# Shaping a nanobody against an XRE family regulator

A tyrosine stands out at this binding site, on a loop it shares with a phenylalanine and an aspartate, beside a partly hydrophobic helical surface. The target is an XRE family transcriptional regulator from Bacteroidota, possibly just one domain of it, and the binder is a nanobody.

Target sequence: MESPSHLRHIGAMVKQAREYRGLSQEKLAENAALRRATIVDIELGKTNFEINTLVRIASALNFYLDVNLTPAD

Starting nanobody: QVQLVESGGGSVQAGGSLRLSCAASGRTVSDYAMAWFRQAPGKERENVAVIFRNGDGTYYAESVKGRFTISRDNAKNTVYLQMNSLKPEDTAVYYCAASTNLLIPPNVPEFYDYWGQGTQVTVSS

Structure prediction before any mutation:
């Protein structure tokens, strides 16, 4: 079974933001105090992660993390 | 998906005030980070202000801090930019923009998915 679409979408956003800043996955991981493998897996949508992991990534990229719940109905 | 229409632009003397409105249709403004950008002749489009989806956070460019206020009225599905103490250098076309991204660098137009057509603000000395 493929990765959940939410994880793939978040991973794509992280990759876009990292590439916008011109950072390698290794440099982003270093700046976020994470392992490089963690950044790789997140960008590929291969792993579930805690929201605080995403907060650390956003901070390391100097991006604002903006989340909302949208009614499905 | 969302359509944005700006209004409230016009001419004003330096020191004056204007309030811009950005009316949204198709989707609610609460679903997006909403921003105002401006573009003066011969310059690149620059961010003026952002209001984030959770309603707690705002961002302002240094050049407008203390003079401009971004706000959102969910009942009217409208975003506002209150512009006070206007200066000639505020002269520009002002654009409303919306982003679906979870990660937003305020001053980067590529991270905003939807745009209005703009409203002209002219500040004379």
């Amino acid at each position: 079974m493929e990765s959940p679409s939410h994880l793939r979408h978040i991973g794509a956003m992280v990759k876009q933001a990292r590439e916008y800043r011109g950072l390698s996955q290794e440099k982003l991981a270093e700046n976020a105090a994470l392992r490089r493998a963690t950044i790789v897996d997140i960008e590929l949508g291969k792993t579930n992660f805690e929201i605080n992991t995403l907060v650390r990534i956003a901070s390391a990229l100097n991006f604002y993390l903006d989340v909302n719940l949208t009614p499905a109905d | 998906q969302v359509q944005l229409v700006e209004s409230g632009g016009g001419s004003v003397q330096a020191g004056g005030s204007l309030r811009l409105s950005c009316a949204a249709s198709g989707r609610t403004v609460s679903d997006y980070a909403m921003a105002w950008f401006r573009q003066a002749p011969g310059k690149e489009r620059e961010n003026v202000a952002v209001i984030f989806r959770n309603g707690d956070g705002t961002y302002y460019a240094e050049s407008v801090k203390g003079r401009f206020t971004i706000s959102r009225d969910n009942a009217k599905n409208t975003v506002y930019l209150q512009m006070n103490s206007l200066k000639p250098e505020d002269t520009a076309v002002y654009y409303c923009a919306a982003s679906t991204n979870l990660l937003i660098p305020p001053n980067v137009p590529e991270f905003y998915d939807y745009w209005g057509q703009g409203t002209q603000v002219t500040v004379s000395s």

All structures and effects described here come from computation, not from experiment. Numbering runs sequentially along each chain and follows no antibody scheme.

That tyrosine is the target's Y64. The nanobody's CDR2 loop lies against it and the target's D66, while CDR3 hydrogen-bonds to the backbone of both and reaches toward the helices. Each trial mutates the best design so far, called the template, and is compared with it.

## Trial 1: S30Y

S30, in CDR1, only grazes the target's N68. What does a large aromatic ring do here?

Prediction: Affinity is essentially unchanged, and the template stays. The backbone of Y30 hydrogen-bonds to N68, and the binder's D31 bonds to the target's T70, but these peripheral additions apparently count for little.

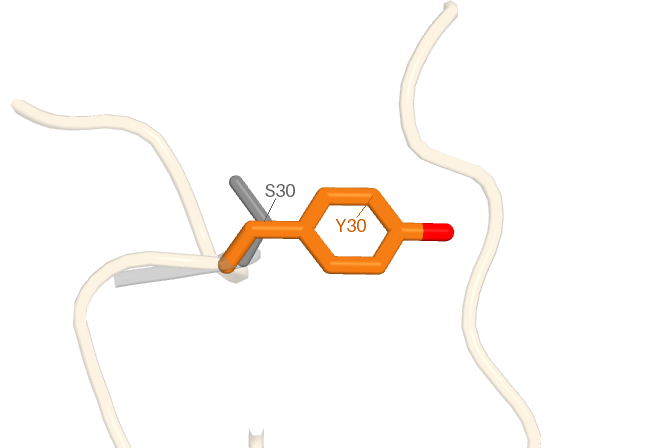
S30Y, with the old side chain gray and the new one orange; target residues, blue in these close-ups, are too distant to appear. In every panel, a dashed line is a polar contact in that particular model; the description keeps to bonds found in a majority of the models.

## Trial 2: S30K, R53N and V108M

Binder R53 forms a salt bridge and hydrogen bonds with the target's D66 and rests against N68. S30 also brushes N68, and V108 leans on the target's Y20. How does changing all three turn out?

Prediction: The combination is expected to reduce affinity and is dropped. No reliable binding arrangement emerges. Asparagine cannot form the salt bridge, a plausible cause, though no mutation is tested alone.

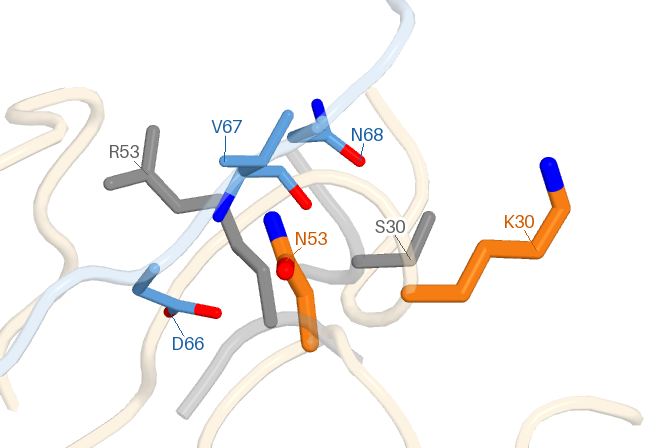
R53N and S30K, with target residues D66, V67 and N68.

## Trial 3: R53Q, Y59T and N101I

Besides R53 on the target's D66, this changes Y59, which lies against the target's Y64, and N101, which skims its M13, Q16 and D66. Do glutamine, threonine and isoleucine suit these places?

Prediction: This is a much poorer predicted binder, with no dependable placement on the target. Losing both a charge pair and an aromatic contact could explain it, but the blame cannot be divided.

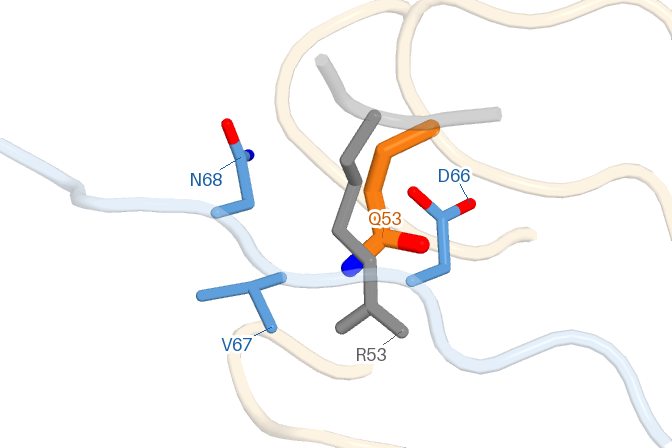
R53Q, with target residues D66, V67 and N68.

## Trial 4: T100S, L103Y and I104P

In CDR3, T100 has no lasting contact, L103 nestles among the target's M13, V14, A58, F63 and L65, and I104 pairs backbone to backbone with its Y64. What follows when all three are replaced?

Prediction: Binding is predicted to diminish sharply, and the model cannot settle on a complex. Proline lacks a backbone NH and may disrupt the pairing, while tyrosine may crowd the leucine's pocket.

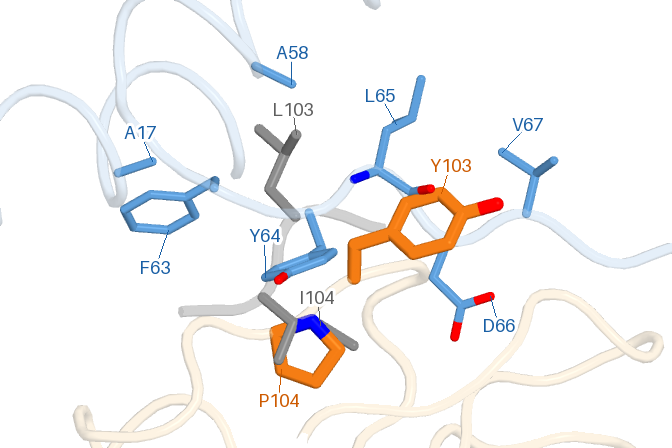
L103Y and I104P laid onto the earlier design's pose, with target residues A17, A58 and F63 to V67.

## Trial 5: F52A, Y59W and F111E

Binder F52 covers the target's Y64 and D66, Y59 also meets Y64, and F111 sits against the target's Q16, Y20 and F63. What comes of exchanging these rings for alanine, tryptophan and glutamate?

Prediction: Predicted affinity is far lower, and the bound position is uncertain. Stripping away hydrophobic surface and putting a charge beside F63 are both possible causes.

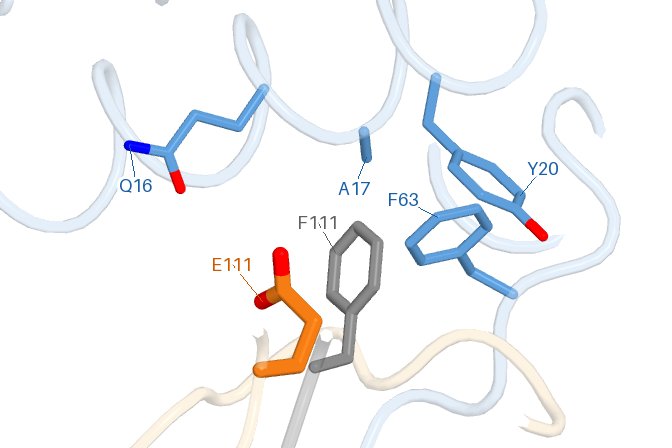
F111E, with target residues Q16, A17, Y20 and F63.

## Trial 6: F52N

Now F52 changes alone. Can a small polar amide take its place against the target's Y64 and D66?

Prediction: The mutation is predicted to be damaging and yields no trustworthy complex. Asparagine probably offers too little nonpolar surface to cover the tyrosine.

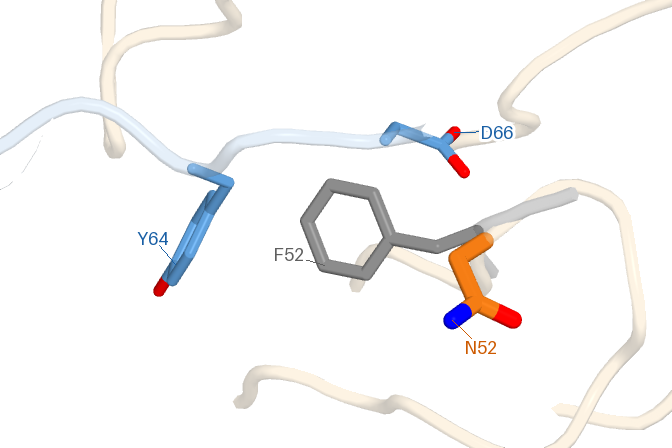
F52N, with target residues Y64 and D66.

## Trial 7: R53Y

Tyrosine is large and can donate a hydrogen bond. How does it compare with R53, which grips the target's D66 and touches N68?

Prediction: R53Y is expected to reduce affinity, and the nanobody finds no convincing position. All the neutral replacements tried here share an inability to form the salt bridge, suggesting that the charge matters.

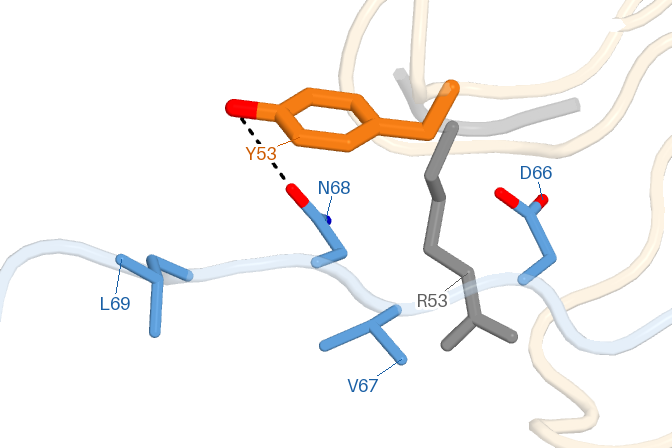
R53Y, with target residues D66, V67, N68 and L69.

## Trial 8: G57R

G57, in CDR2, has no side chain and no consistent contact with the target. What happens when it becomes a long, charged arginine?

Prediction: G57R is predicted to boost binding and enters the template. R57 lies against the target's Y64. Arginine's flat, positive tip suits aromatic rings, so it plausibly adds contact where glycine offers none.

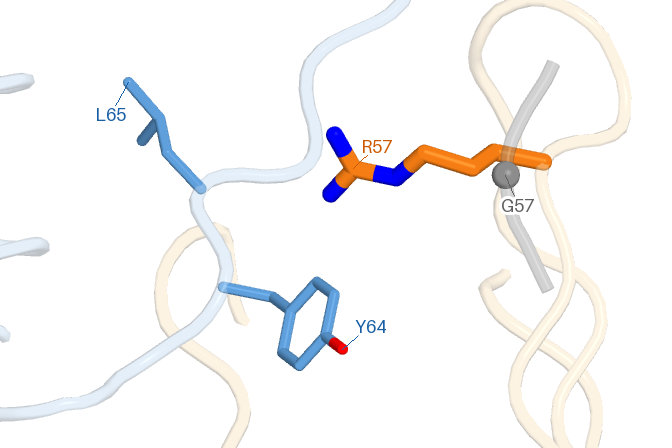
G57R, with target residues Y64 and L65.

## Trial 9: F52S

With R57 in place, F52 still rests on the target's Y64 and D66. What does serine do in this setting?

Prediction: Predicted affinity is lower, so F52 stays. S52 loses Y64 and only brushes D66, and the binder's P106 also leaves Y64. Binder L102 and F111 gain contacts with the target's I10 and A17, respectively, which apparently do not make up for uncovering the tyrosine.

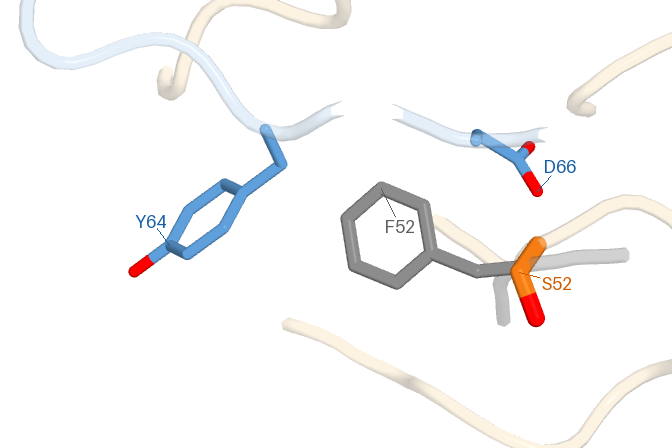
F52S, with target residues Y64 and D66.

## Trial 10: N54S

N54, in CDR2, hydrogen-bonds through its backbone to the target's D66. How does a shorter polar side chain fare?

Prediction: N54S is expected to enhance affinity and is carried forward. S54 lacks that bond and only skims the target's N68, while the binder's I104 now rests against D66. The loops may settle more comfortably, but the contacts do not clearly explain the gain.

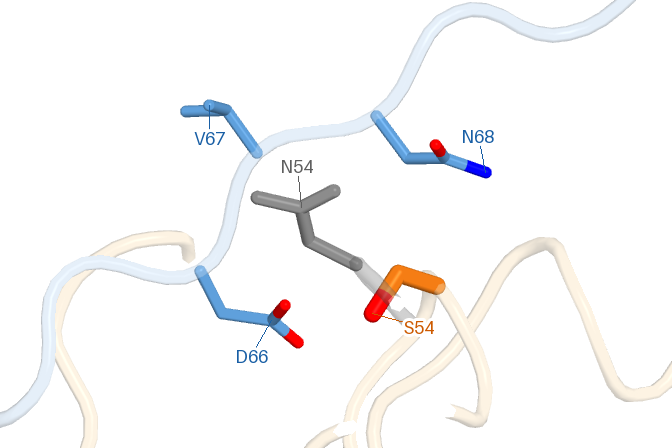
N54S, with target residues D66, V67 and N68.

## Trial 11: N101R

N101, in CDR3, makes glancing contact with the target's M13 and Q16. What does the longer reach of arginine bring?

Prediction: The variant is a poorer predicted binder and is set aside. R101 hydrogen-bonds to Q16, but the binder's I104 loses its contact with the target's D66. In this template, the new bond may come at the cost of shifting CDR3.

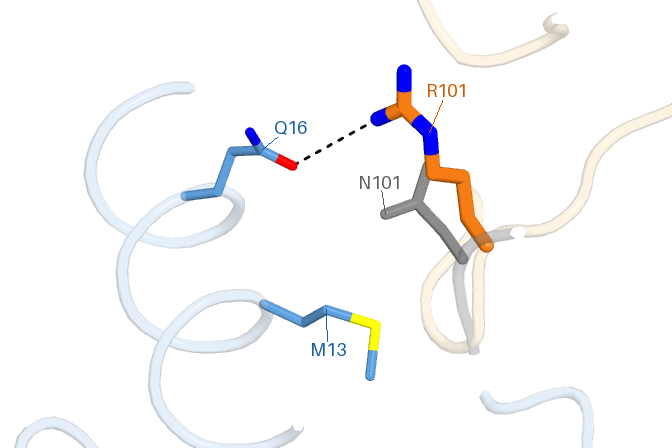
N101R, with target residues M13 and Q16.

## Trial 12: V108D

V108, in CDR3, leans on the target's Y20. How does a negative charge do beside that ring?

Prediction: V108D is predicted to be tolerated, with no clear gain, and the template stays. D108 touches Y20 and hydrogen-bonds to it, and the binder's P105 reaches Y20 too. Meanwhile, binder I104 loses the target's D66 and F111 loses its Q16, so the changes seem to cancel.

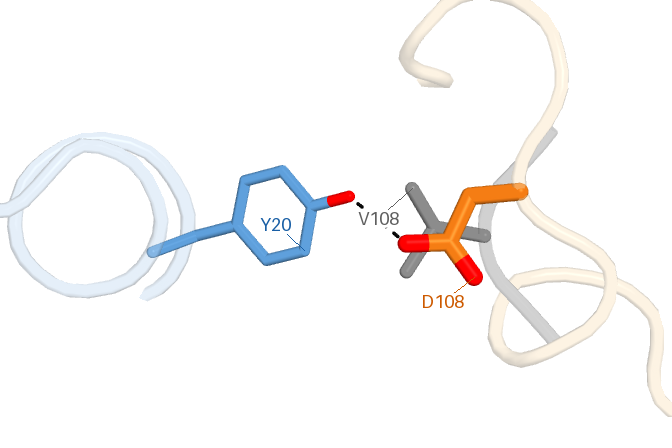
V108D, with target residue Y20.

## Trial 13: S30N, F52L and V108D

Binder S30 grazes the target's N68, F52 covers its Y64 and D66, and V108 meets its Y20. What do asparagine, leucine and aspartate do together?

Prediction: The trio is predicted to be advantageous and becomes the template. N30 still only grazes N68, L52 keeps both of phenylalanine's partners, and D108 hydrogen-bonds to Y20. Binder S54 gains a backbone bond to D66, I104 shifts from D66 to Y64, and F111 loses the target's Q16.

Unlike asparagine or serine, leucine retains hydrophobic bulk, which may be all position 52 needs. V108D alone is neutral, so the gain presumably involves the other mutations, but neither can be singled out.

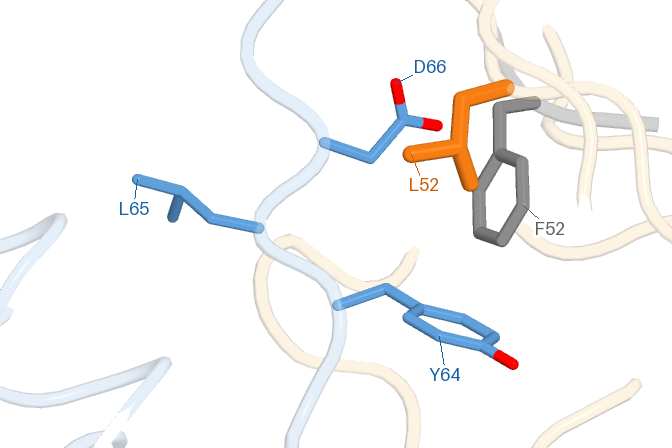
F52L, with target residues Y64, L65 and D66.

## Trial 14: P106Y

P106, in CDR3, sits against the target's N62 and Y64. What if an aromatic ring takes its place?

Prediction: P106Y is expected to reduce affinity greatly and is dropped. Y106 still touches Y64 but loses N62. Proline's compact ring restrains the backbone and may hold CDR3 in a shape that fits.

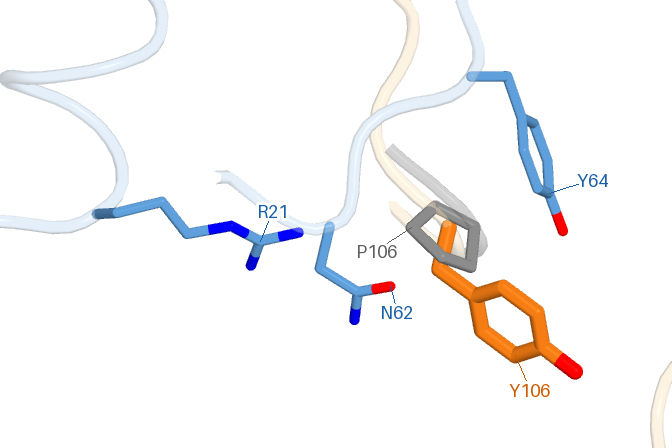
P106Y, with target residues R21, N62 and Y64.

## Trial 15: R57F, L103V and P105I

In this template R57 has no persistent contact. L103 fits among the target's M13, A58, F63 and L65, and P105 lies on its Y20 and F63. How do three hydrophobic replacements perform?

Prediction: Predicted binding falls steeply, with no credible docking arrangement. Valine may underfill the pocket, and isoleucine may loosen the loop, though neither effect is separated from the loss of R57.

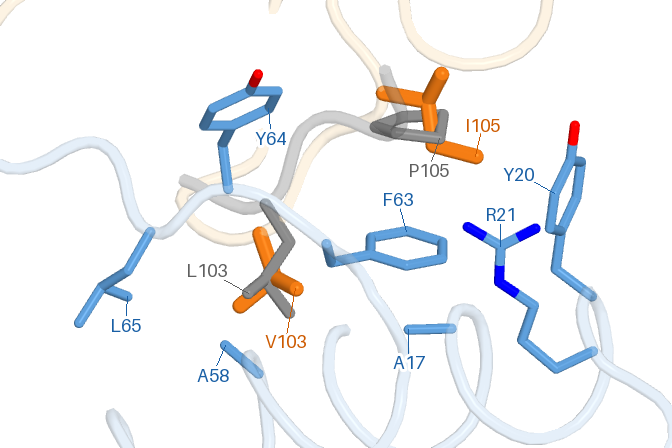
L103V and P105I, with target residues A17, Y20, R21, A58, F63, Y64 and L65.

## Trial 16: P106M

Methionine is slimmer and more flexible than tyrosine. Can it stand in for P106 against the target's N62 and Y64?

Prediction: It is predicted to be highly damaging, and proline stays. M106 keeps Y64 and loses N62, just as tyrosine does. That two such different side chains behave alike suggests a need for proline's own shape.

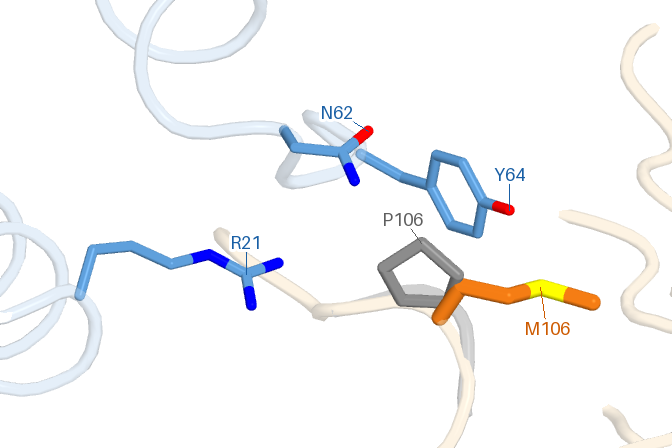
P106M, with target residues R21, N62 and Y64.

## Trial 17: N101R

The template now includes N30, L52 and D108, and N101 has only a faint contact with the target's D66. What does arginine do in this background?

Prediction: Predicted affinity is higher, and R101 is kept. It too only brushes D66, so the contacts do not explain the gain. Attraction to the aspartate is possible, but the opposite result in trial 11 shows that any benefit depends on the surrounding sequence.

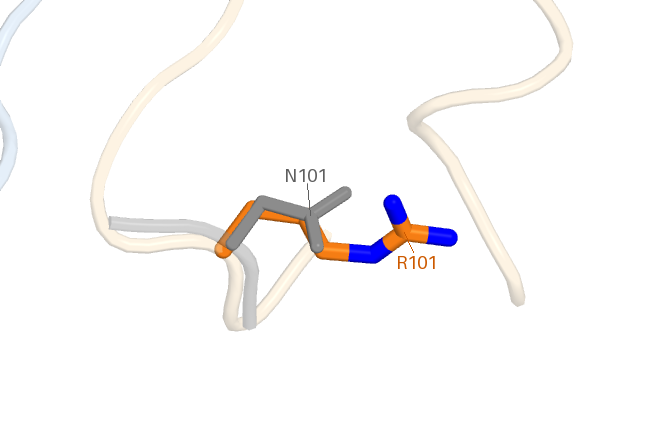
N101R, with no target residue near enough to be drawn.

## The resulting design

The best design overall carries S30N, F52L, N54S, G57R, N101R and V108D. It is a far better predicted binder than the starting nanobody, and its interface is modelled with confidence.

Final nanobody: QVQLVESGGGSVQAGGSLRLSCAASGRTVNDYAMAWFRQAPGKERENVAVILRSGDRTYYAESVKGRFTISRDNAKNTVYLQMNSLKPEDTAVYYCAASTRLLIPPNDPEFYDYWGQGTQVTVSS

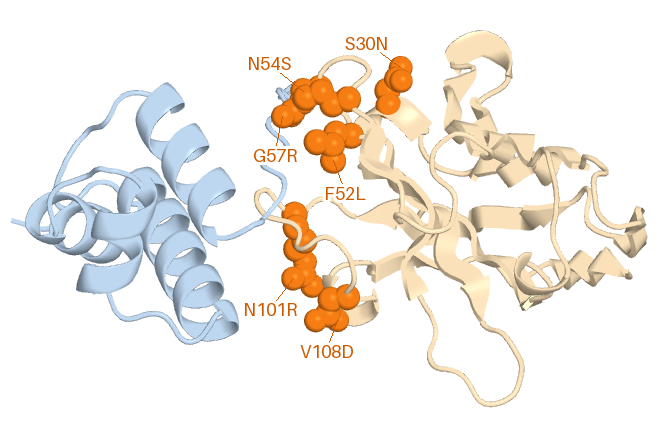
The whole final complex, with the target pale blue, the binder pale orange and side chains that differ from the start as orange spheres.

## What this target wants

The predictions favor a binder that clasps the target's loop from F63 to D66 with both CDR2 and CDR3. In CDR2, that means arginine at 53 to pair with the target's D66, and a sizeable hydrophobic residue at 52, leucine or phenylalanine, to cover its Y64 alongside binder V50 and Y59. Serine is preferred to asparagine at 54, and arginine to glycine at 57, where it ends up hydrogen-bonding to the backbone of the target's L65.

In CDR3, the favored designs keep the backbone bonds from L102 and I104 to the target's D66 and Y64, and keep proline at 106. They also retain L103 in the hydrophobic pocket and P105 and F111 against the target's Y20 and F63, although these residues are only ever changed in groups. The edges are more flexible: position 108 accepts valine or aspartate, position 30 tolerates several residues, and the value of arginine at 101 depends on context.

The predictions argue against removing the charge at 53, putting small polar residues at 52, replacing P106, or assuming that an extra hydrogen bond makes a better design.